Mutating a minibinder against the CBM21 domain of yeast PIG2

The target is the CBM21 domain of GSY2-interacting protein PIG2 from Saccharomyces cerevisiae.

Target sequence: LNLSRGRPVFLQEITLLTGFHNMVIIGKVFVKNIYFDKKIIVRYTWDAWRTFHESECVYFSNANGILPGSNMDIFKFSIDDIHNPNDKDSNISQLEFCIQYLTWGVDRSRKEYWDNNDSANYKID

Starting binder sequence: MEELYFIRAELILEDLKTGEIMELELFIFPPTRDEEEVKKMIEKSVFEEYGAKILEFRAEEVELN

Modelled complex:
Amino acid sequence: LNLSRGRPVFLQEITLLTGFHNMVIIGKVFVKNIYFDKKIIVRYTWDAWRTFHESECVYFSNANGILPGSNMDIFKFSIDDIHNPNDKDSNISQLEFCIQYLTWGVDRSRKEYWDNNDSANYKID
Amino acid sequence: MEELYFIRAELILEDLKTGEIMELELFIFPPTRDEEEVKKMIEKSVFEEYGAKILEFRAEEVELN
Repeated sequence: LNLSRGRPVFLQEITLLTGFHNMVIIGKVFVKNIYFDKKIIVRYTWDAWRTFHESECVYFSNANGILPGSNMDIFKFSIDDIHNPNDKDSNISQLEFCIQYLTWGVDRSRKEYWDNNDSANYKID
Repeated sequence: MEELYFIRAELILEDLKTGEIMELELFIFPPTRDEEEVKKMIEKSVFEEYGAKILEFRAEEVELN
């Protein structure tokens, strides 16, 4: 299977971890090694893009155990600003997000890539 | 439809240090359609990330919209 579909950044997984007082969303993202300096930003919304927030991903591991030979790493982000009141409002409780990947070379080359689920964004209830 | 498939897994976990029971909902693009390999991958991840073991595992293929 070719999960990347030729893209240098794409979603691996989303985990919803429910605790006693809160819910935390943890995501993992595959990132192709193009240049050493990288910045991966998740832009997300709870209100159909009337407002949005950003979470910066941090390095988690290489992807060799899942995508051998791909030259990819796994980065991890978290979203923990979920309010308990969302349990009543089914119209607005949907998480939508997309992923931006910026990378820079030593020669000041800059590349920018997105994973926005083919322009529909990722949506999680 | 799509060449990729997407699964939703519901897990009941036990924290190995405290015995606390936790519920976890996971949405993942698995690297394989081999259900046993996907389950093994998830078990390893849960142990490494949360220090927990799986008591119950339930998964279904879902569509991305």

Every structure and binding effect described here is a computer prediction, not a measurement.

Q: The starting design is the first reference, the best binder so far against which each step is judged. What do the mutations E3Y, L24T, E25F and I28Y do to it?

A: They bring a predicted loss. In the reference, the binder's second strand runs along a target strand: binder Leu24 rests on target Thr15 and Leu17, binder Glu25 pairs its backbone with target Leu16, and binder Ile28 lies against target Glu13. Binder Glu3 only grazes target Arg5. The variant cannot be placed reliably on the target, and no single mutation can be blamed.

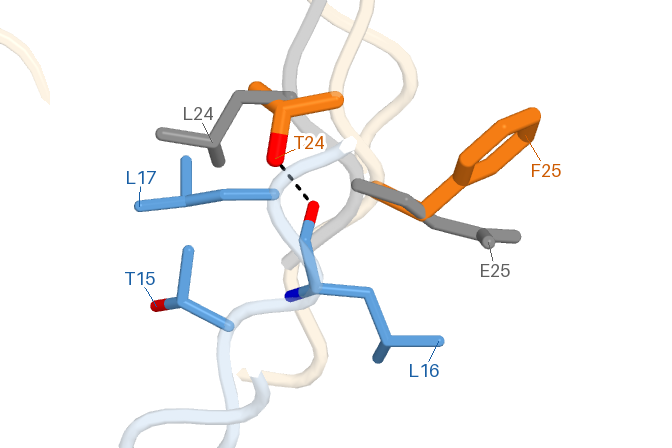
L24T and E25F beside target Thr15, Leu16 and Leu17, with old side chains in gray, new ones in orange and target residues in blue. Here and below, any dashes link polar atoms that lie close in one sampled model; the text goes by what most predictions agree on, which may be fewer bonds.

Q: What happens with F29W and Y50F?

A: The prediction is about the same, so the reference stays. Binder Phe29 sits against target Leu11 and Tyr122, while Tyr50, on the binder's helix, meets target Leu17 and Ile26. Both positions remain aromatic, one with a larger ring and the other without its hydroxyl, but the new pose is too uncertain to read.

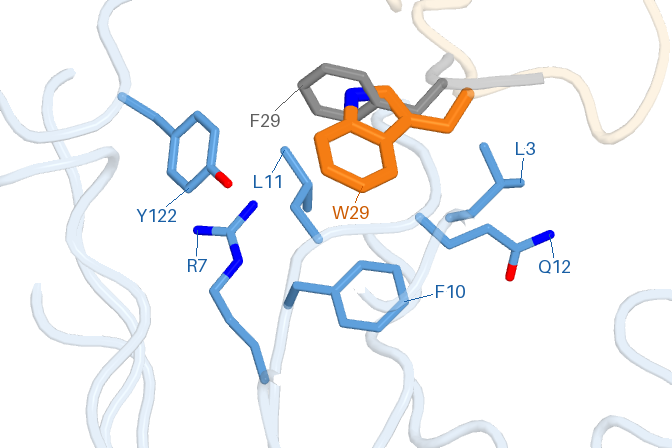
F29W among target residues including Leu11, Gln12 and Tyr122.

Q: How do E2Q, L24Y, P30A and Y50N fare?

A: They come out level with the reference and are dropped. Binder Glu2 and Pro30 make only faint contact with the target's N-terminal loop, whereas binder Leu24 and Tyr50 both lean on target Leu17. The replacements at 24 and 50 differ greatly in size from the originals, but without a dependable pose their contacts are unknown.

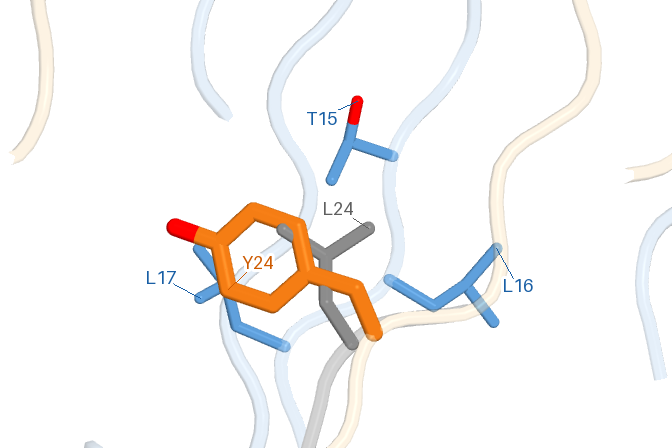
L24Y next to target Thr15, Leu16 and Leu17.

Q: What about F27R and F29E?

A: This is probably a predicted loss, and the reference is kept. Binder Phe27 covers target Leu16 and Ile124, and binder Phe29 covers target Leu11 and Tyr122. Charged side chains are costly to pull out of water and plausibly suit these greasy surfaces poorly, though the variant has no trustworthy pose to confirm it.

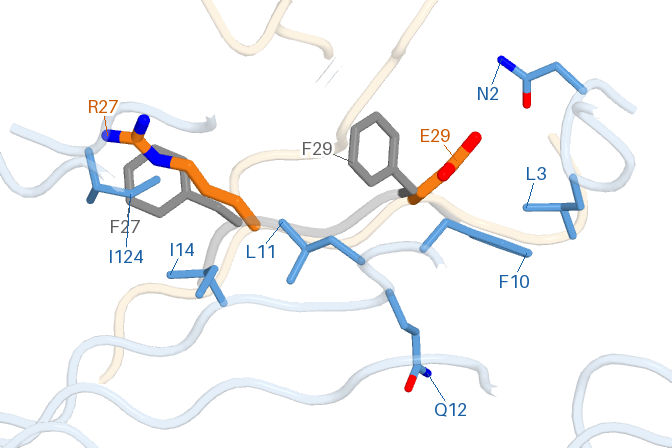
F27R and F29E with target residues including Leu11, Gln12, Ile14 and Ile124.

Q: Where do L24M and L64Q lead?

A: To no clear predicted change, so neither is kept. Binder Met24, flexible and hydrophobic, touches target Thr15 and Leu17 just as leucine does. Near the binder's C-terminus, Gln64 turns a marginal contact into hydrogen bonds with target Asn117 and Lys123. Meanwhile binder Phe27 and Phe29 lose their side-chain contacts with target Leu16 and Leu11, which may offset the additions.

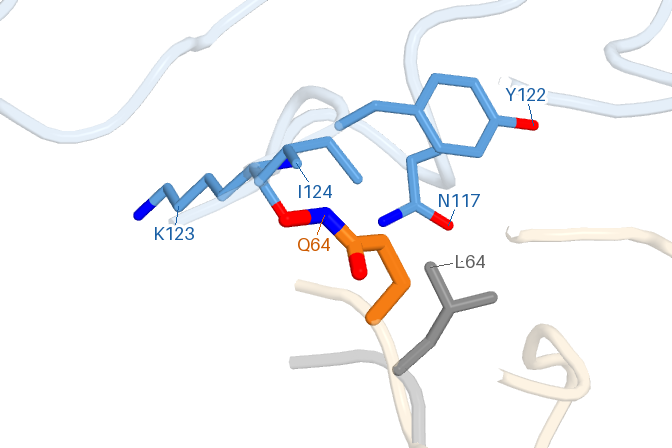
L64Q near target Asn117, Tyr122, Lys123 and Ile124.

Q: What does L24S do on its own?

A: It gives a predicted gain and becomes the reference. Binder Ser24 gives up leucine's contacts with target Thr15 and Leu17 and instead hydrogen bonds to the backbone of target Leu16. A short side chain holds its hydroxyl close to the paired strands, which may help fasten them. Elsewhere, binder Phe6 takes over target Leu11 and Tyr122 from binder Phe29, which shifts to target Phe10.

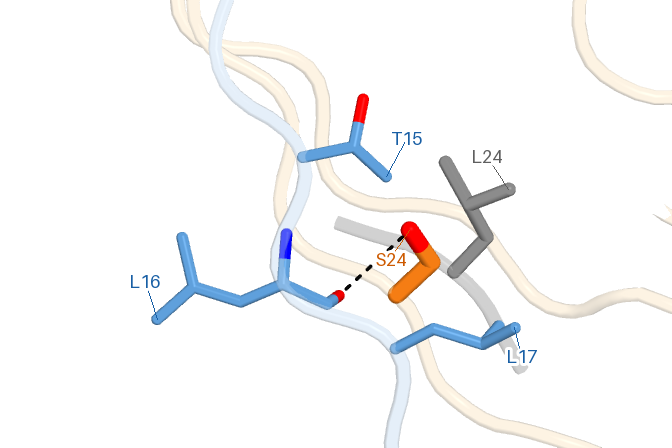
L24S alongside target Thr15, Leu16 and Leu17.

Q: With Ser24 in the reference, what comes of M22Y, S24M, E25L and I28S?

A: A large predicted gain, and all four are carried forward. Binder Leu25 keeps the backbone pairing with target Leu16 and adds side-chain contact, plausibly because leucine suits that hydrophobic neighbor better than glutamate. Binder Met24 settles on target Thr15 and Leu17. Binder Tyr22 and Ser28 touch target Leu17 and Glu13, respectively, less than their predecessors do. The credit belongs to the set, since none is isolated here.

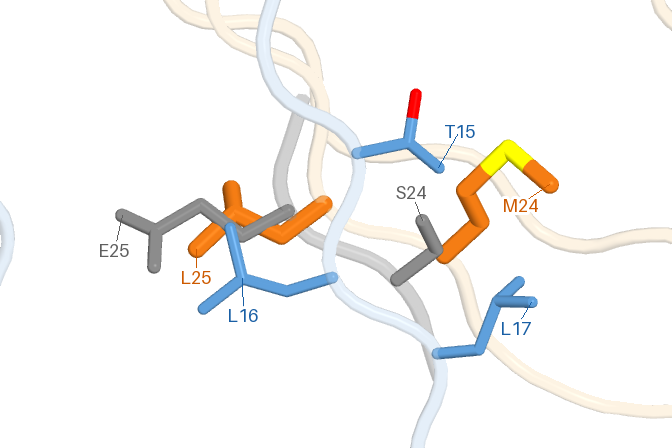
E25L and S24M with target Thr15, Leu16 and Leu17.

Q: What is the effect of E3F and P30L?

A: The pair yields a slight predicted gain and joins the reference. Binder Phe3 lies against target Asn2, where glutamate only skims the target's N-terminal loop. Binder Leu30 hardly reaches target Gln12, but nearby binder Ser28 gains a hydrogen bond to it, and binder Glu23 regains backbone pairing with target Thr18. Removing a rigid proline may let the strand settle, although either mutation could be responsible.

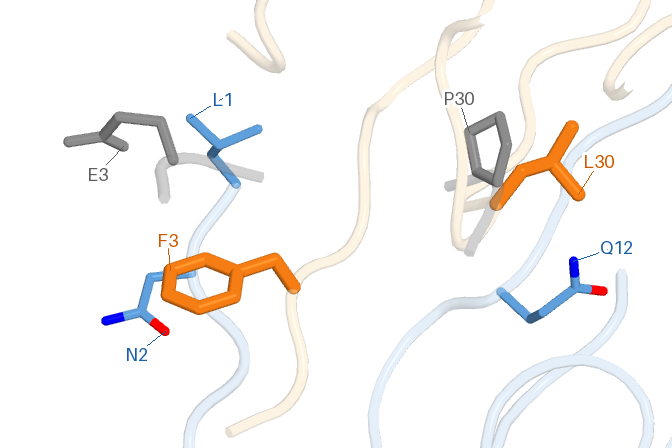
E3F and P30L near target Leu1, Asn2 and Gln12, with the old binder overlaid on the new pose.

Q: How does the design respond to E23A and L26Q?

A: Predicted binding holds steady, and the reference stands. Binder Ala23 still pairs with target Thr18, a backbone interaction that needs no glutamate. Binder Gln26 stays against target Glu13 and adds hydrogen bonds to it and to target Thr15, while binder Ser28 loses its bond to target Gln12. New polar contacts may do little more than replace bonds to water.

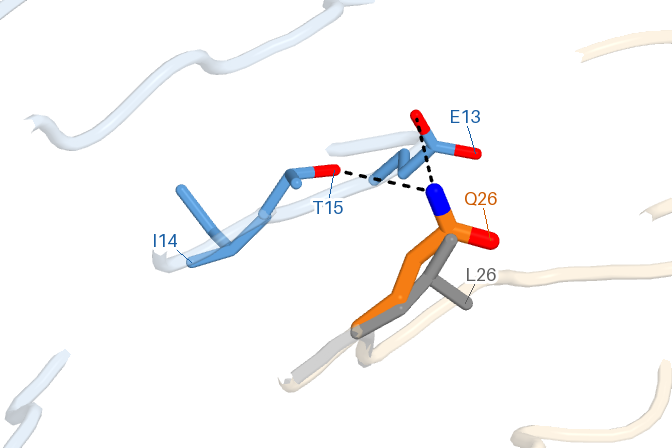
L26Q beside target Glu13, Ile14 and Thr15.

Q: And if E23A comes with F29W?

A: The result is neutral in the prediction, and neither is adopted. Binder Trp29 keeps phenylalanine's backbone bonds to target Gln12 and extends to target Leu1. However, the side chains of binder Leu25 and Phe27 come away from target Leu16, so the variant appears to trade contact in one place for contact in another.

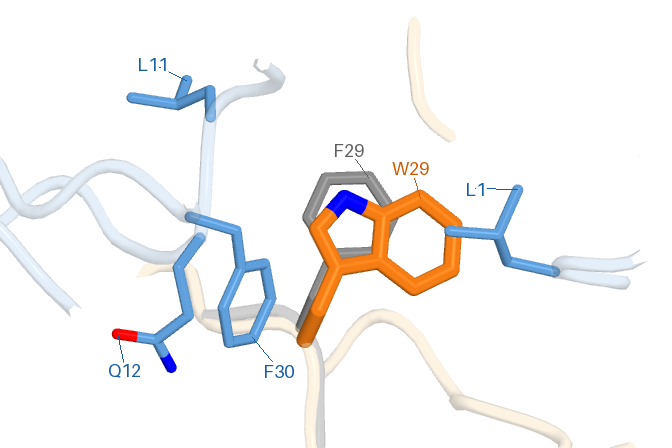
F29W with target Leu1, Leu11, Gln12 and Phe30.

Q: What if F29W is paired with E20Q?

A: There is neither a predicted gain nor a loss, and the reference remains. Binder Gln20 meets target Phe20, where glutamate has no consistent partner. Binder Trp29 again reaches target Leu1, and the same side-chain contacts with target Leu16 disappear. That repetition suggests the tryptophan causes the trade.

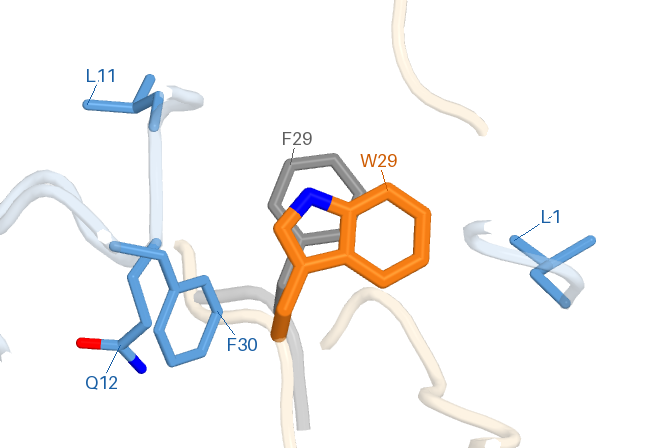
F29W shown against target Leu1, Leu11, Gln12 and Phe30.

Q: What follows from E2N and P31Y, both in binder loops?

A: A predicted loss follows, so both are discarded. Binder Asn2 forms a backbone hydrogen bond with target Leu3, which glutamate only brushes, and binder Tyr31 touches target Ile66 as proline does. These contacts do not explain the outcome. One possibility is that proline's rigidity helps shape the loop after the second strand.

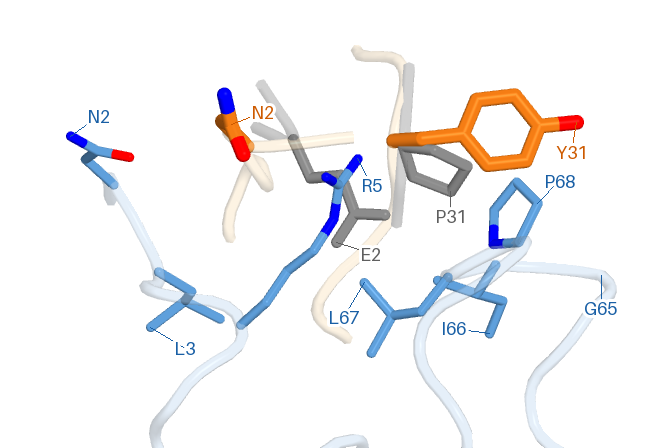
E2N and P31Y with target residues including Leu3, Ile66 and Leu67.

Q: How do M24L, L25E, S28I and L30P, all returns to starting residues, compare with the reference?

A: They produce a large predicted loss and are rejected. The mutations remove the leucine that meets target Leu16 and the serine hydroxyl that bonds to target Gln12 and Glu13, and they put proline back in the strand. No reliable pose emerges. Binder Phe3 and Tyr22 are still present, so they evidently cannot sustain the earlier gains by themselves.

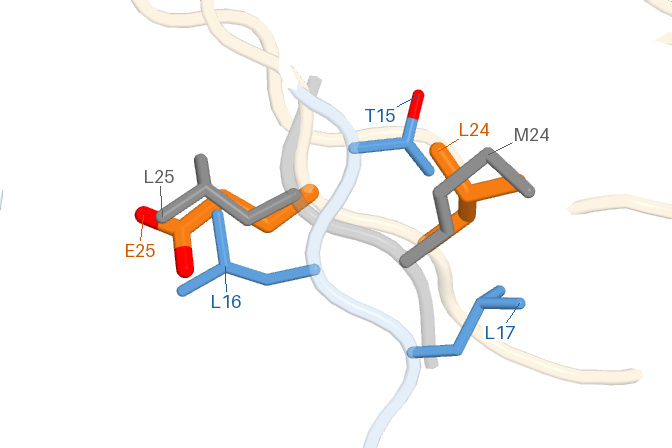
M24L and L25E next to target Thr15, Leu16 and Leu17.

Q: What does shortening two acidic side chains, with E2D and E49D, do?

A: It leaves the prediction essentially unchanged, and the reference too. On the binder's helix, Glu49 forms salt bridges with target Lys28 and Lys76 and rests on target Phe60. The shorter Asp49 retains only the bridge to target Lys28. Binder Asp2 gains backbone pairing with target Leu3, so either the changes balance or the longer reach matters little.

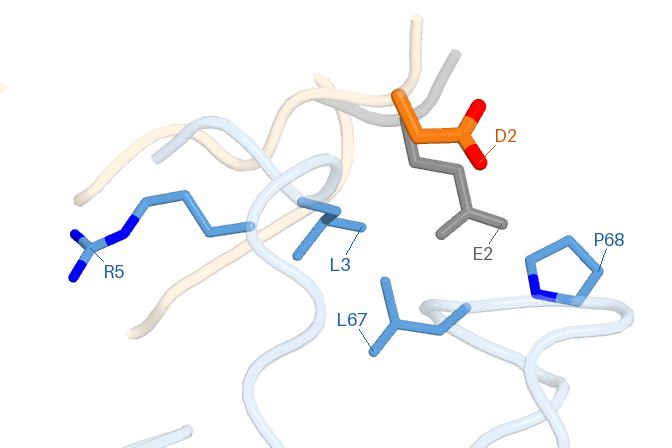
E2D near target Leu3, Arg5, Leu67 and Pro68.

Q: How does a step with L25T and P31F turn out?

A: The predicted loss is large, and the reference stays. Binder Thr25 preserves the backbone bond to target Leu16 but lacks leucine's side-chain contact. Binder Phe31 lands on target Leu67 instead of Ile66, and binder Ser28 and Phe29 lose some hydrogen bonding to target Gln12. Either mutation could be at fault, though both steps that replace binder Pro31 with an aromatic residue end in predicted losses.

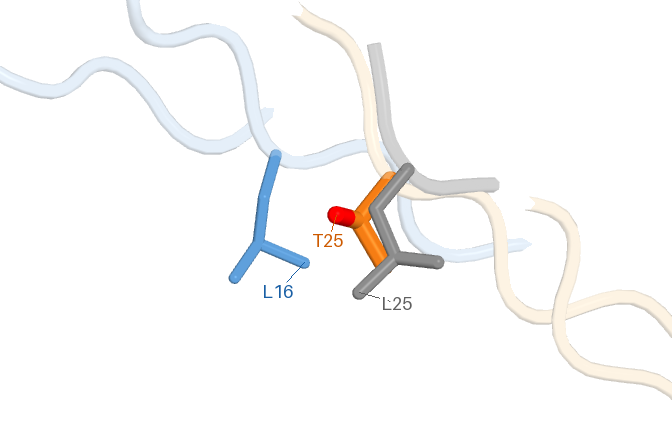
L25T beside target Leu16.

Q: What does L26V do alone?

A: It makes little predicted difference and is not retained. Binder Val26 touches target Glu13, as leucine does, and also target Thr15. With leucine, valine and glutamine all faring alike, this position seems tolerant of both size and polarity.

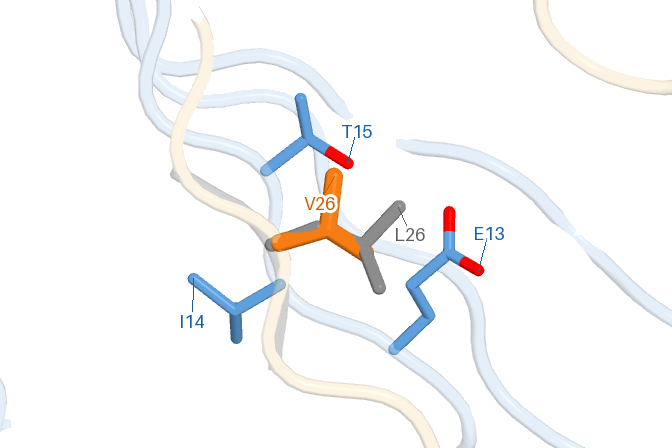
L26V with target Glu13, Ile14 and Thr15.

Q: What about L64Q by itself?

A: The prediction is a tie, so binder Leu64 stays. Leucine lies against target Asn117 and Tyr122, whereas glutamine hydrogen bonds to that asparagine. This edge of the site apparently accepts either a nonpolar or a polar partner.

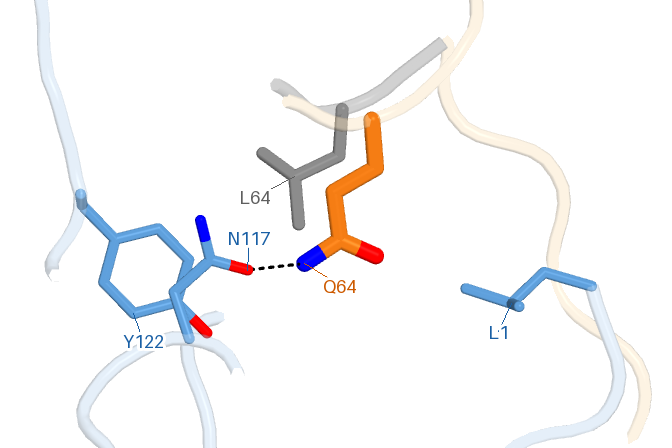
L64Q near target Leu1, Asn117 and Tyr122.

Q: What happens with F27Y?

A: Predicted binding is about the same, and the reference keeps Phe27. Binder Tyr27 preserves both the backbone pairing with target Ile14 and the contact with target Leu16. The added hydroxyl finds no evident partner, which suggests the shared ring is the useful part.

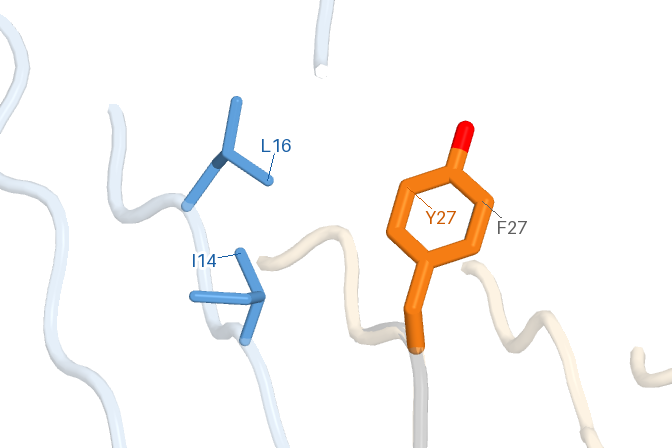
F27Y alongside target Ile14 and Leu16.

The best design overall is the reference established by E3F and P30L. It differs from the start by E3F, M22Y, L24M, E25L, I28S and P30L, shows a large predicted gain over it, and has a confidently modelled interface.

Final binder sequence: MEFLYFIRAELILEDLKTGEIYEMLLFSFLPTRDEEEVKKMIEKSVFEEYGAKILEFRAEEVELN

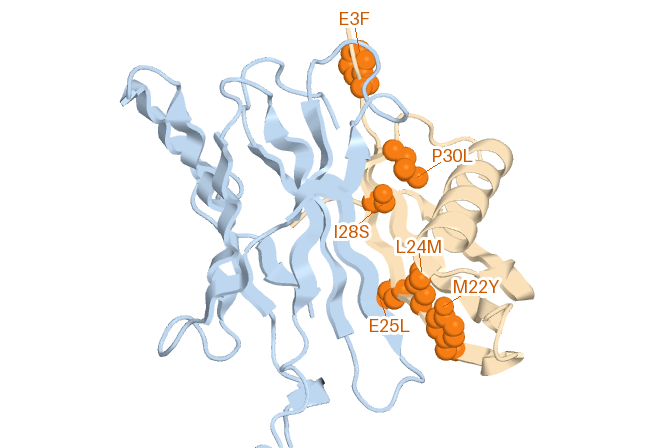
The whole final complex, with the target in pale blue, the binder in pale orange and side chains that differ from the start as orange spheres.

Against this target, the predictions favor a binder strand that pairs with the target's own, joining the backbones of binder positions 23, 25, 27 and 29 to target Thr18, Leu16, Ile14 and Gln12. The best-supported side chains are binder Met24, Leu25, Ser28 and Leu30, as a group. They supply hydrophobic contact with target Thr15, Leu16 and Leu17, a small hydroxyl for target Gln12 and Glu13, and a strand without proline at 30. Their separate shares are unresolved: serine at 24 also gives a predicted gain over leucine, and some variants lose side-chain contact with target Leu16 at no net cost.

Around that group, the favored design has aromatic residues at binder positions 27 and 29, proline at 31 against target Ile66, and an acidic residue at 49 facing target Lys28. Binder positions 23, 26 and 64 tolerate the substitutions tried. The predictions argue against aromatic residues at 31, against exchanging Leu25 for glutamate or threonine, and probably against charges at 27 and 29, although each of these warnings comes from mutations made in combination.